# Editing a minibinder against an Alishewanella NTF2 family protein

The target is a nuclear transport factor 2 (NTF2) family protein from Alishewanella.

Target sequence: MITALFDSIDTKDINAFANFLAEDVIFCFSNWPQVEGKANVKNAVNAFLQSIAGIEHQVLAYWQPDDMLICRGLVTYTRHDNTSLSVPFANTLQILDGKISDYRIFADISAL

Starting binder: QLAELISSKDELFDIAEIMLENGESAERIYDLFKKLFFRNGDQDFFTEDVLEELYERLKRAEESQ

Backbone model:
């Protein structure tokens, strides 16, 4: 799951990304207001991906007991002017019936 | 690039610190790691003592903000 999930994001394949999500998924980016529902999350993530030229995740460590996944690594964003930002990230995922039902991202992208 | 399975308490603490720095509370982080412990206990790197150490470290960091 982890490799295919990040590959879907890093290739901007929003349909592959959305296929990981439960219909009633809760999506949280750090302390921002949560986004609810697969369609809403798909649209929010796609809009963000279109606002940048590229994104690449380097997942450095993970642990996936049963219905949970936690991971950390480095994420690099490429802006449309070809400059980049690299920051540490962490994710926590809850998985129900093979779909992500709670998706939390922790990264400081304020310099983006 | 290939992810590595977490095998040390320091790797757990790194995740928790990123979460805390990005707005998650010490109590919510502790609750998550307590849930992870119950699902997968009996790991050398993740004992009840490690879980308690994590909580104290998170509370100290939160209070220093």
């Amino acid at each position: 799951m982890i490799t295919a999930l990040f590959d879907s994001i890093d290739t901007k394949d929003i349909n592959a990304f959305a296929n990981f999500l439960a219909e009633d998924v809760i999506f949280c980016f750090s302390n921002w207001p949560q986004v609810e529902g697969k369609a809403n999350v798909k649209n929010a993530v796609n809009a963000f991906l279109q606002s940048i030229a590229g994104i690449e995740h380097q997942v450095l460590a993970y642990w996936q007991p049963d219905d949970m996944l936690i991971c950390r690594g480095l994420v690099t964003y490429t802006r449309h002017d070809n400059t980049s930002l690299s920051v540490p990230f962490a994710n926590t995922l809850q998985i129900l019936d093979g779909k992500i039902s709670d998706y939390r991202i922790f990264a400081d992208i304020s310099a983006l | 690039q290939l992810a590595e399975l977490i095998s040390s308490k320091d790797e757990l603490f790194d995740i928790a610190e990123i979460m805390l720095e990005n707005g998650e509370s010490a109590e919510r982080i502790y609750d998550l790691f307590k849930k992870l412990f119950f699902r997968n206990g009996d790991q050398d790197f993740f004992t009840e003592d490690v879980l308690e150490e994590l909580y104290e470290r998170l509370k100290r960091a939160e209070e220093s903000q």

All structures and effects described here come from making and comparing computer predictions, not from measurement.

## The edge and face of the target's sheet

Problem: Does E4A/I18L disrupt the binder's association with the target?

Solution: No, predicted association is about the same. Binder position 4 hydrogen-bonds to target L60 and Y62 through its backbone, which alanine also does. In helix 1, binder L18 keeps target F89 and A90 but trades R72 and F106 for P88. The starting design remains the current lead.

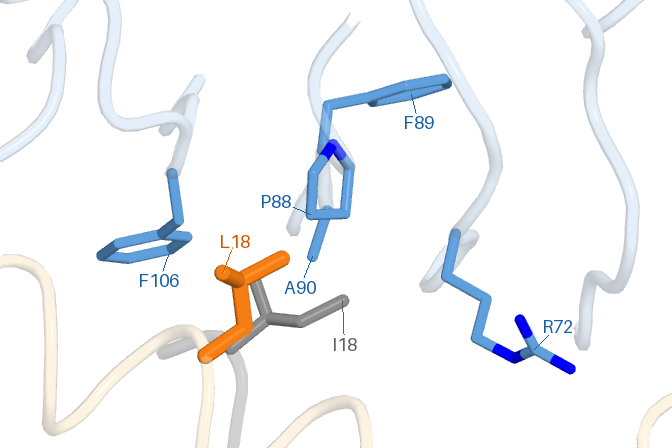
I18L beside target R72, P88, F89, A90 and F106, with the old side chain gray, the new one orange and target residues blue. These views use one predicted model apiece and draw its polar contacts as dashes; the text counts only contacts that most of the models share.

Problem: Is E11Y/L36V worth making in the binder?

Solution: Probably not; binding is predicted to fall sharply. Binder E11 only grazes target A61 and R72, whereas L36, in helix 2, rests against target W63, P65, M68 and I70. The shorter valine may underfill that hydrophobic patch, but this design has no reliable placement, and either edit could be responsible.

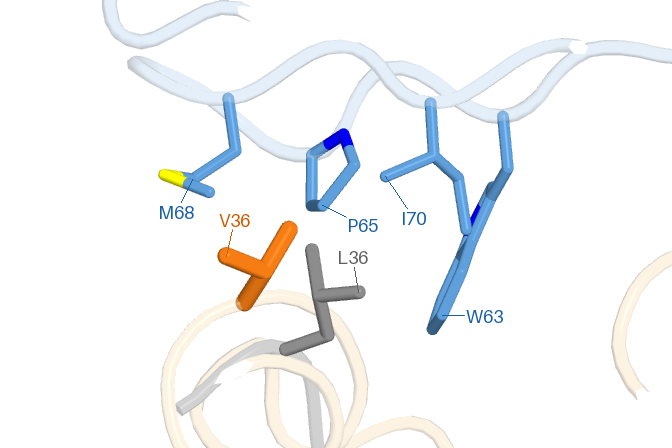
L36V laid onto the earlier design's pose, with target W63, P65, M68 and I70.

Problem: Does E4D/L12Y cost us anything in binding to the target?

Solution: Yes, much of the predicted binding is lost. In the current lead, binder E4 pairs with the target's backbone, and L12 in helix 1 leans on target W63. Tyrosine may be too bulky there, though the new contacts are uncertain and the aspartate could also contribute.

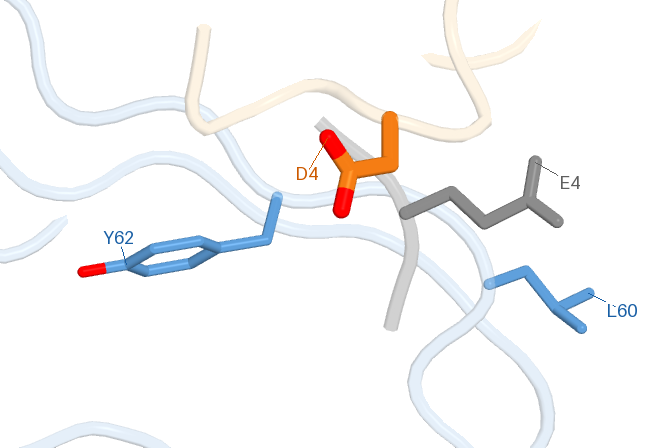
E4D beside target L60 and Y62.

Problem: Does I15D disrupt association with the target?

Solution: Yes, modelled association is severely disrupted. Binder I15 lies across target I70, C71 and R72 on the face of the sheet. The design with aspartate finds no convincing position. Even with an arginine nearby, replacing hydrophobic packing with a charge that prefers water is probably costly.

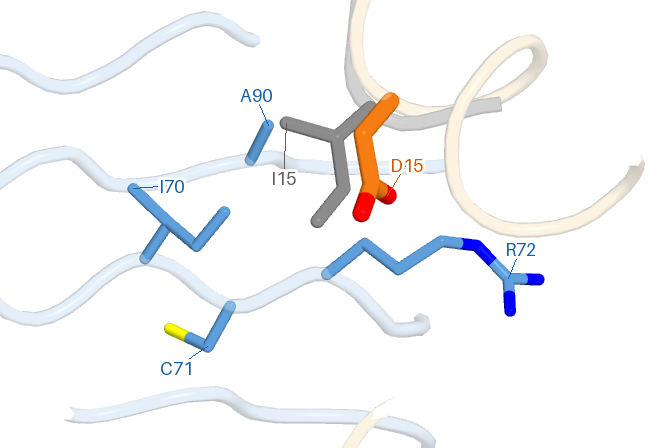
I15D laid onto the earlier design's pose, with target I70, C71, R72 and A90.

## The binder's loops near target Y62 and W63

Problem: Consider F45Y for the binder. Is it worth it?

Solution: Probably not; weaker binding is expected. Binder F45 sits in a loop and just brushes target W63. The added hydroxyl might suit its surroundings poorly, but so light a contact explains little, and the new arrangement is uncertain.

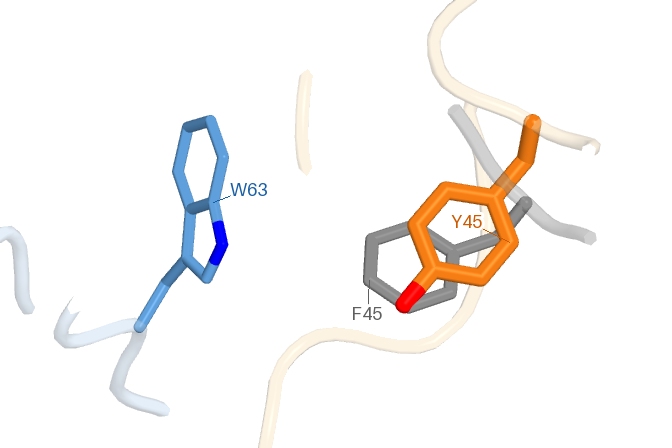
F45Y beside target W63.

Problem: Does E4Y/R28W cost us any binding?

Solution: Yes, predicted binding drops. Binder R28 in helix 2 lies near the similarly charged target R104, and E4 pairs with the backbone of target L60 and Y62. Any relief from charge repulsion is apparently outweighed by one or both aromatic replacements. Without a dependable structure, the cause stays open.

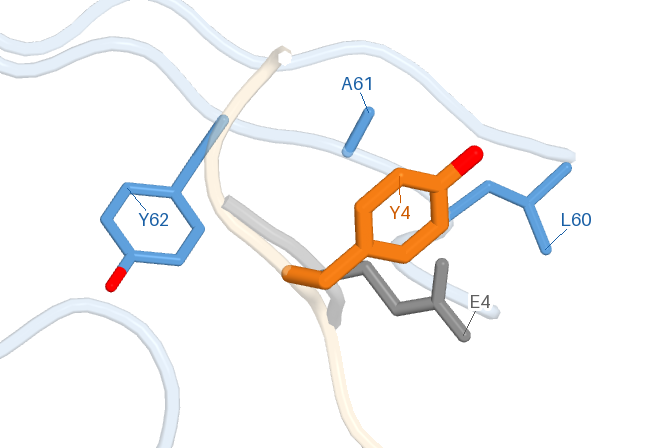
E4Y beside target L60, A61 and Y62.

Problem: Does L5E disrupt the binder's association with the target?

Solution: No, association is predicted to improve. Binder L5, in the N-terminal loop, touches target Y62 and W63. Glutamate keeps only Y62, and binder I6 loses target A61. A charged side chain may suit a partly exposed position, but the contacts do not explain the gain. L5E is carried forward in the current lead.

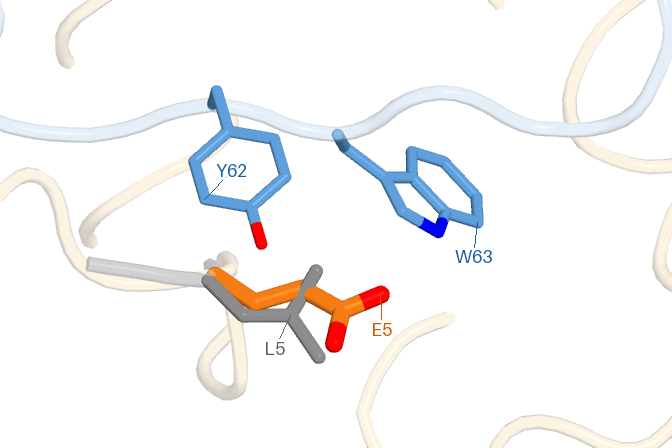
L5E beside target Y62 and W63.

## The binder's helices over target I70 and W63

Problem: Would I15W/I18M be worth adding?

Solution: Probably not; a large fall in binding is predicted. Binder I15 covers target I70, C71 and R72, while I18, a helical turn away, meets target R72, P88, F89, A90 and F106. The new design cannot be placed reliably. Both replacements are hydrophobic, so shape probably matters too, although their effects cannot be separated.

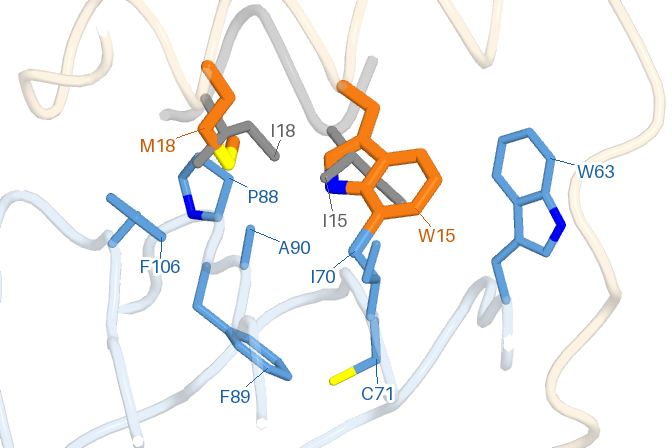
I15W/I18M with target W63, I70, C71, P88, F89, A90 and F106.

Problem: Is there a binding cost to I15E/L36I?

Solution: Yes, the computed loss is large, and no clear binding position emerges. Glutamate puts a charge where binder I15 meets target I70, echoing I15D. That may be enough to account for the result, but isoleucine's different branching could also disturb the fit of binder position 36 against target P65, M68 and I70.

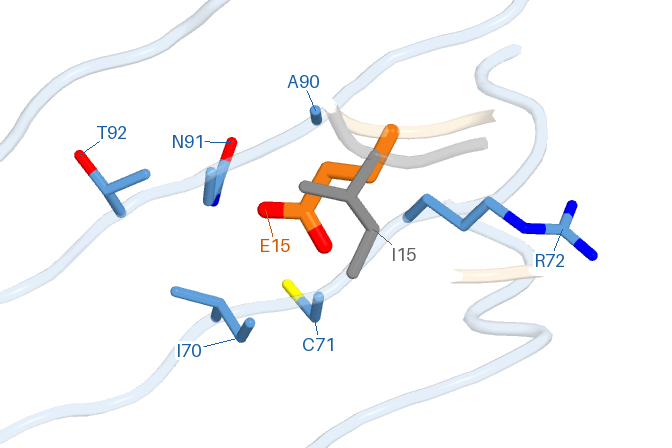
I15E laid onto the earlier design's pose, with target I70, C71, R72, A90, N91 and T92.

## The target strand from V59 to W63

Problem: Does E4Q/L12F disrupt association?

Solution: Yes, predicted association weakens. Binder Q4 keeps the backbone bonds to target L60 and Y62, and F12 still meets target W63. However, binder L36 loses target P65 and binder F45 loses target W63. The larger ring may displace its neighbours, though the design does not isolate it.

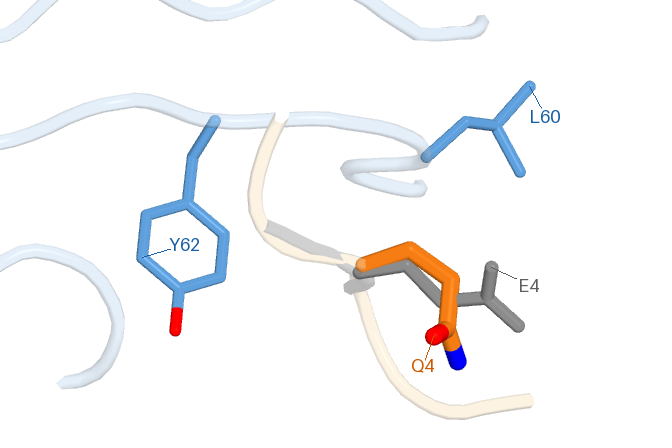
E4Q beside target L60 and Y62.

Problem: What about L2P/E4H for the binder? Is it worthwhile?

Solution: Probably, yes. A gain in binding is predicted. Binder H4 retains the backbone pairing, adds a hydrogen bond to the backbone of target L60 and rests on target A61, which binder I6 also regains. Binder L2 skims target V59 and L60, and proline skims only V59, though it may stiffen the loop. Either edit could be helping, and both join the current lead.

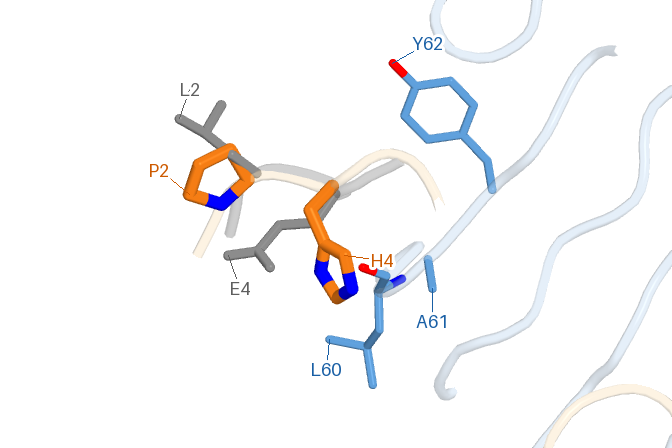
L2P/E4H beside target L60, A61 and Y62.

Problem: Does I6V/R57H cost us anything in binding?

Solution: Yes, binding is expected to weaken. Binder V6 keeps its backbone bond to target Y62 and its contact with Y62 and W63, but no longer reaches A61. Binder N40 gains a hydrogen bond to the backbone of target D66, while binder I15, L32 and L36 lose target C71, T92 and I70, respectively. Binder position 57, in helix 3, has no lasting target contact either way, so the shorter valine is the likelier, unproven, cause.

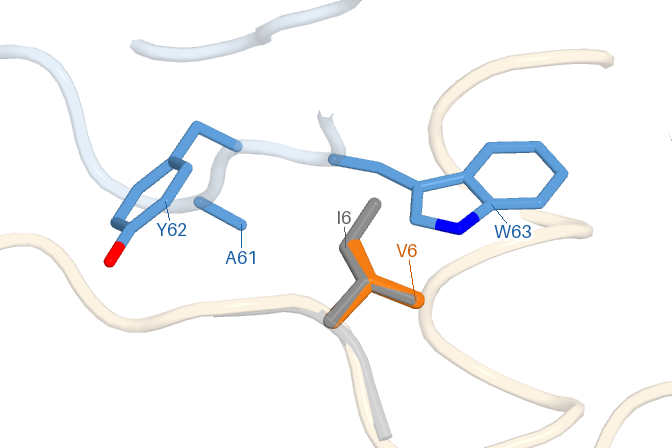
I6V beside target A61, Y62 and W63.

## The aromatic patches at target F106 and W63

Problem: Does E24F disrupt the binder's association with the target?

Solution: Yes, modelled association is much weaker. This binder loop position touches target F106 with either side chain. Binder N22 gains a hydrogen bond to target S30, but binder I15, M19 and L32 lose target C71, T92 and M68, respectively. Making room for the ring may shift both helices on the sheet.

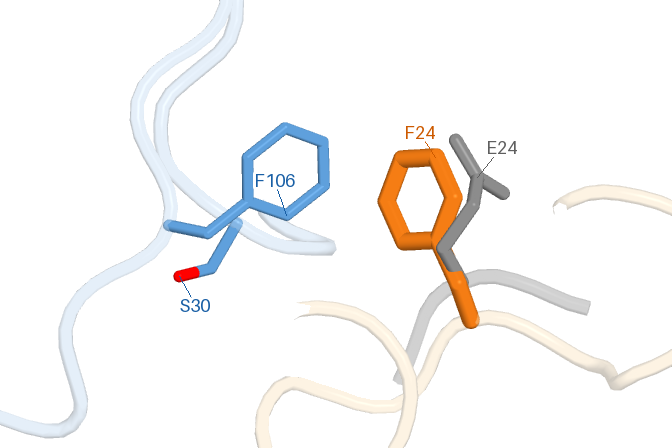
E24F beside target S30 and F106.

Problem: Is L12Q a worthwhile edit?

Solution: Probably not; predicted binding falls steeply. Binder L12 sits against target W63, whereas glutamine holds no stable target contact. Binder I15, L32 and N40 also lose target C71, T92 and W63, respectively, although binder R39 picks up target D66. A polar amide seems a poor substitute for leucine's snug hydrophobic fit.

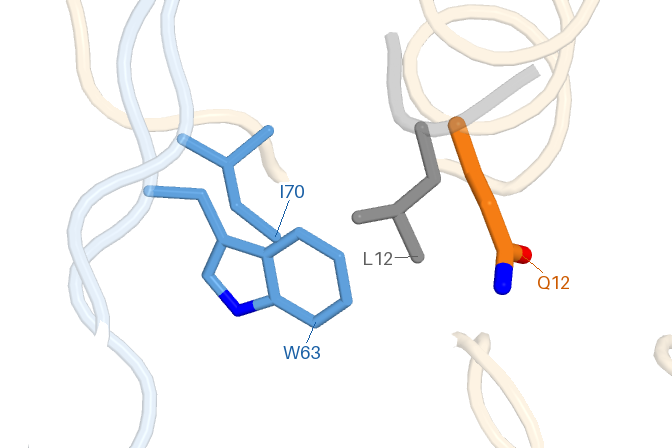
L12Q beside target W63 and I70.

## Target W63 and the loop beyond it

Problem: Does R28D/N40S cost us any binding to the target?

Solution: No, it gains predicted binding. Binder D28 removes the positive charge near target R104 without forming a lasting contact of its own. Binder S40 keeps target W63 and gives up P65. Binder R39 now lies along target P65, D66 and M68, while binder L36 loses target W63. Less repulsion, more room beside the target's loop, or both could explain the gain. Both edits enter the current lead.

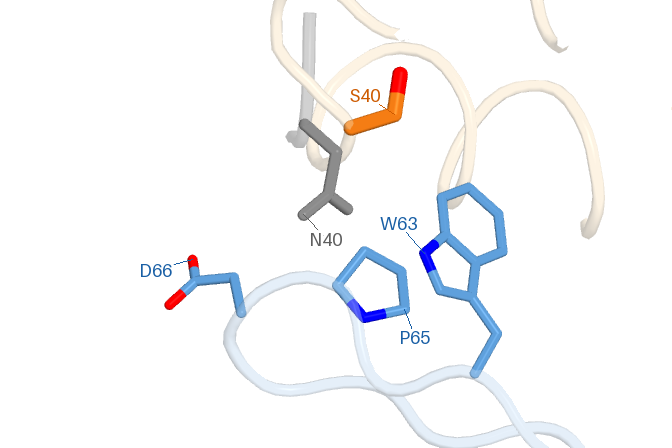
N40S beside target W63, P65 and D66.

Problem: Does P2Q/F45M disrupt association with the target?

Solution: Yes, association is predicted to suffer. Binder F45 rests on target W63 in the current lead, and methionine lets that contact go. Binder L36 and F37 now meet target W63 and binder F33 meets target I70, while binder L32 loses target M68. Binder Q2 grazes target V59, where proline has no regular contact. Losing the aromatic ring or proline's rigidity could each matter.

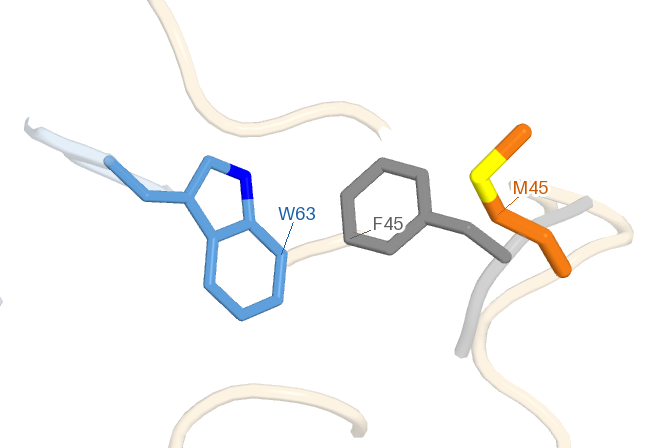
F45M beside target W63.

Problem: Consider K35R/R39K in helix 2. Is it worth making?

Solution: Probably not; binding is predicted to fall. Binder R35 only brushes target M68, which K35 lies against. Binder K39 forms salt bridges with target D66 and D67, where arginine bridges only to D67, but loses the packing on target P65, D67 and M68. Since the swap preserves charge, side-chain shape appears to matter along this loop.

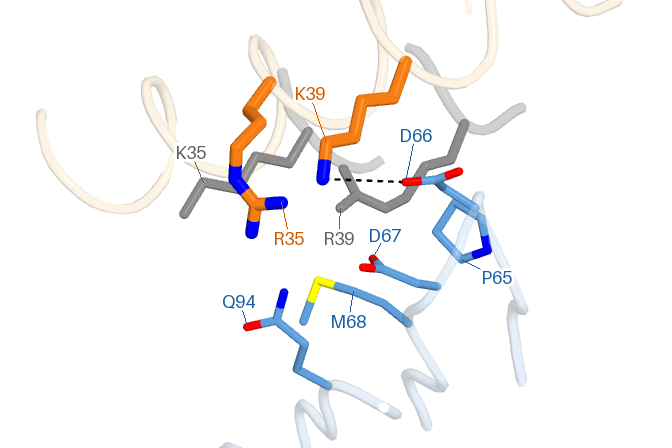
K35R/R39K with target P65, D66, D67, M68 and Q94.

## The whole interface

The best design overall carries L2P/E4H/L5E/R28D/N40S. It is predicted to bind far better than the starting design, and its interface is modelled with confidence.

Final binder: QPAHEISSKDELFDIAEIMLENGESAEDIYDLFKKLFFRSGDQDFFTEDVLEELYERLKRAEESQ

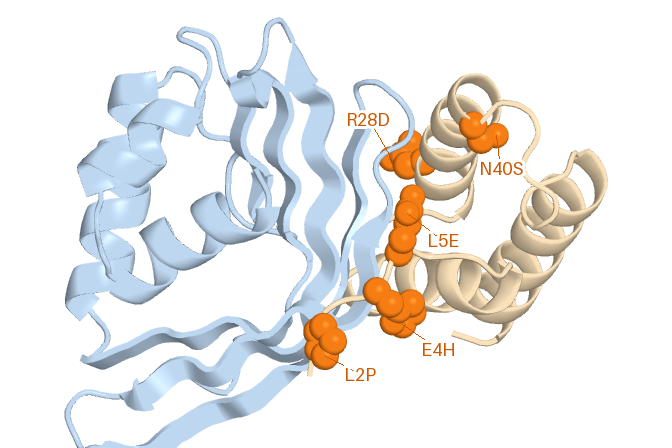
The final complex, with the target pale blue, the binder pale orange and side chains that differ from the start as orange spheres.

The predictions favor a binder that pairs its backbone with target L60 and Y62, through positions 4 and 6, and covers the adjoining sheet with well-fitted hydrophobic side chains. In the binder's N-terminal loop, they favor P2 with H4, glutamate at position 5 and, more tentatively, isoleucine at position 6.

On the sheet, the clearest preferences are for binder L12 against target W63 and binder I15 against target I70, C71 and R72. Binder I18, M19, L32 and L36 extend this hydrophobic surface, and binder F45 and F46 bring aromatic rings to target W63. At the margins, the predictions favor binder K35 and R39 by target M68 and D67, along with the combination of an acidic D28 and a small S40.

They argue against charged or polar replacements at binder positions 12 and 15, phenylalanine at 24 and tyrosine at 45. Larger rings at binder positions 12 and 15 and beta-branched residues at 36 also look best avoided, though that evidence comes only from paired edits.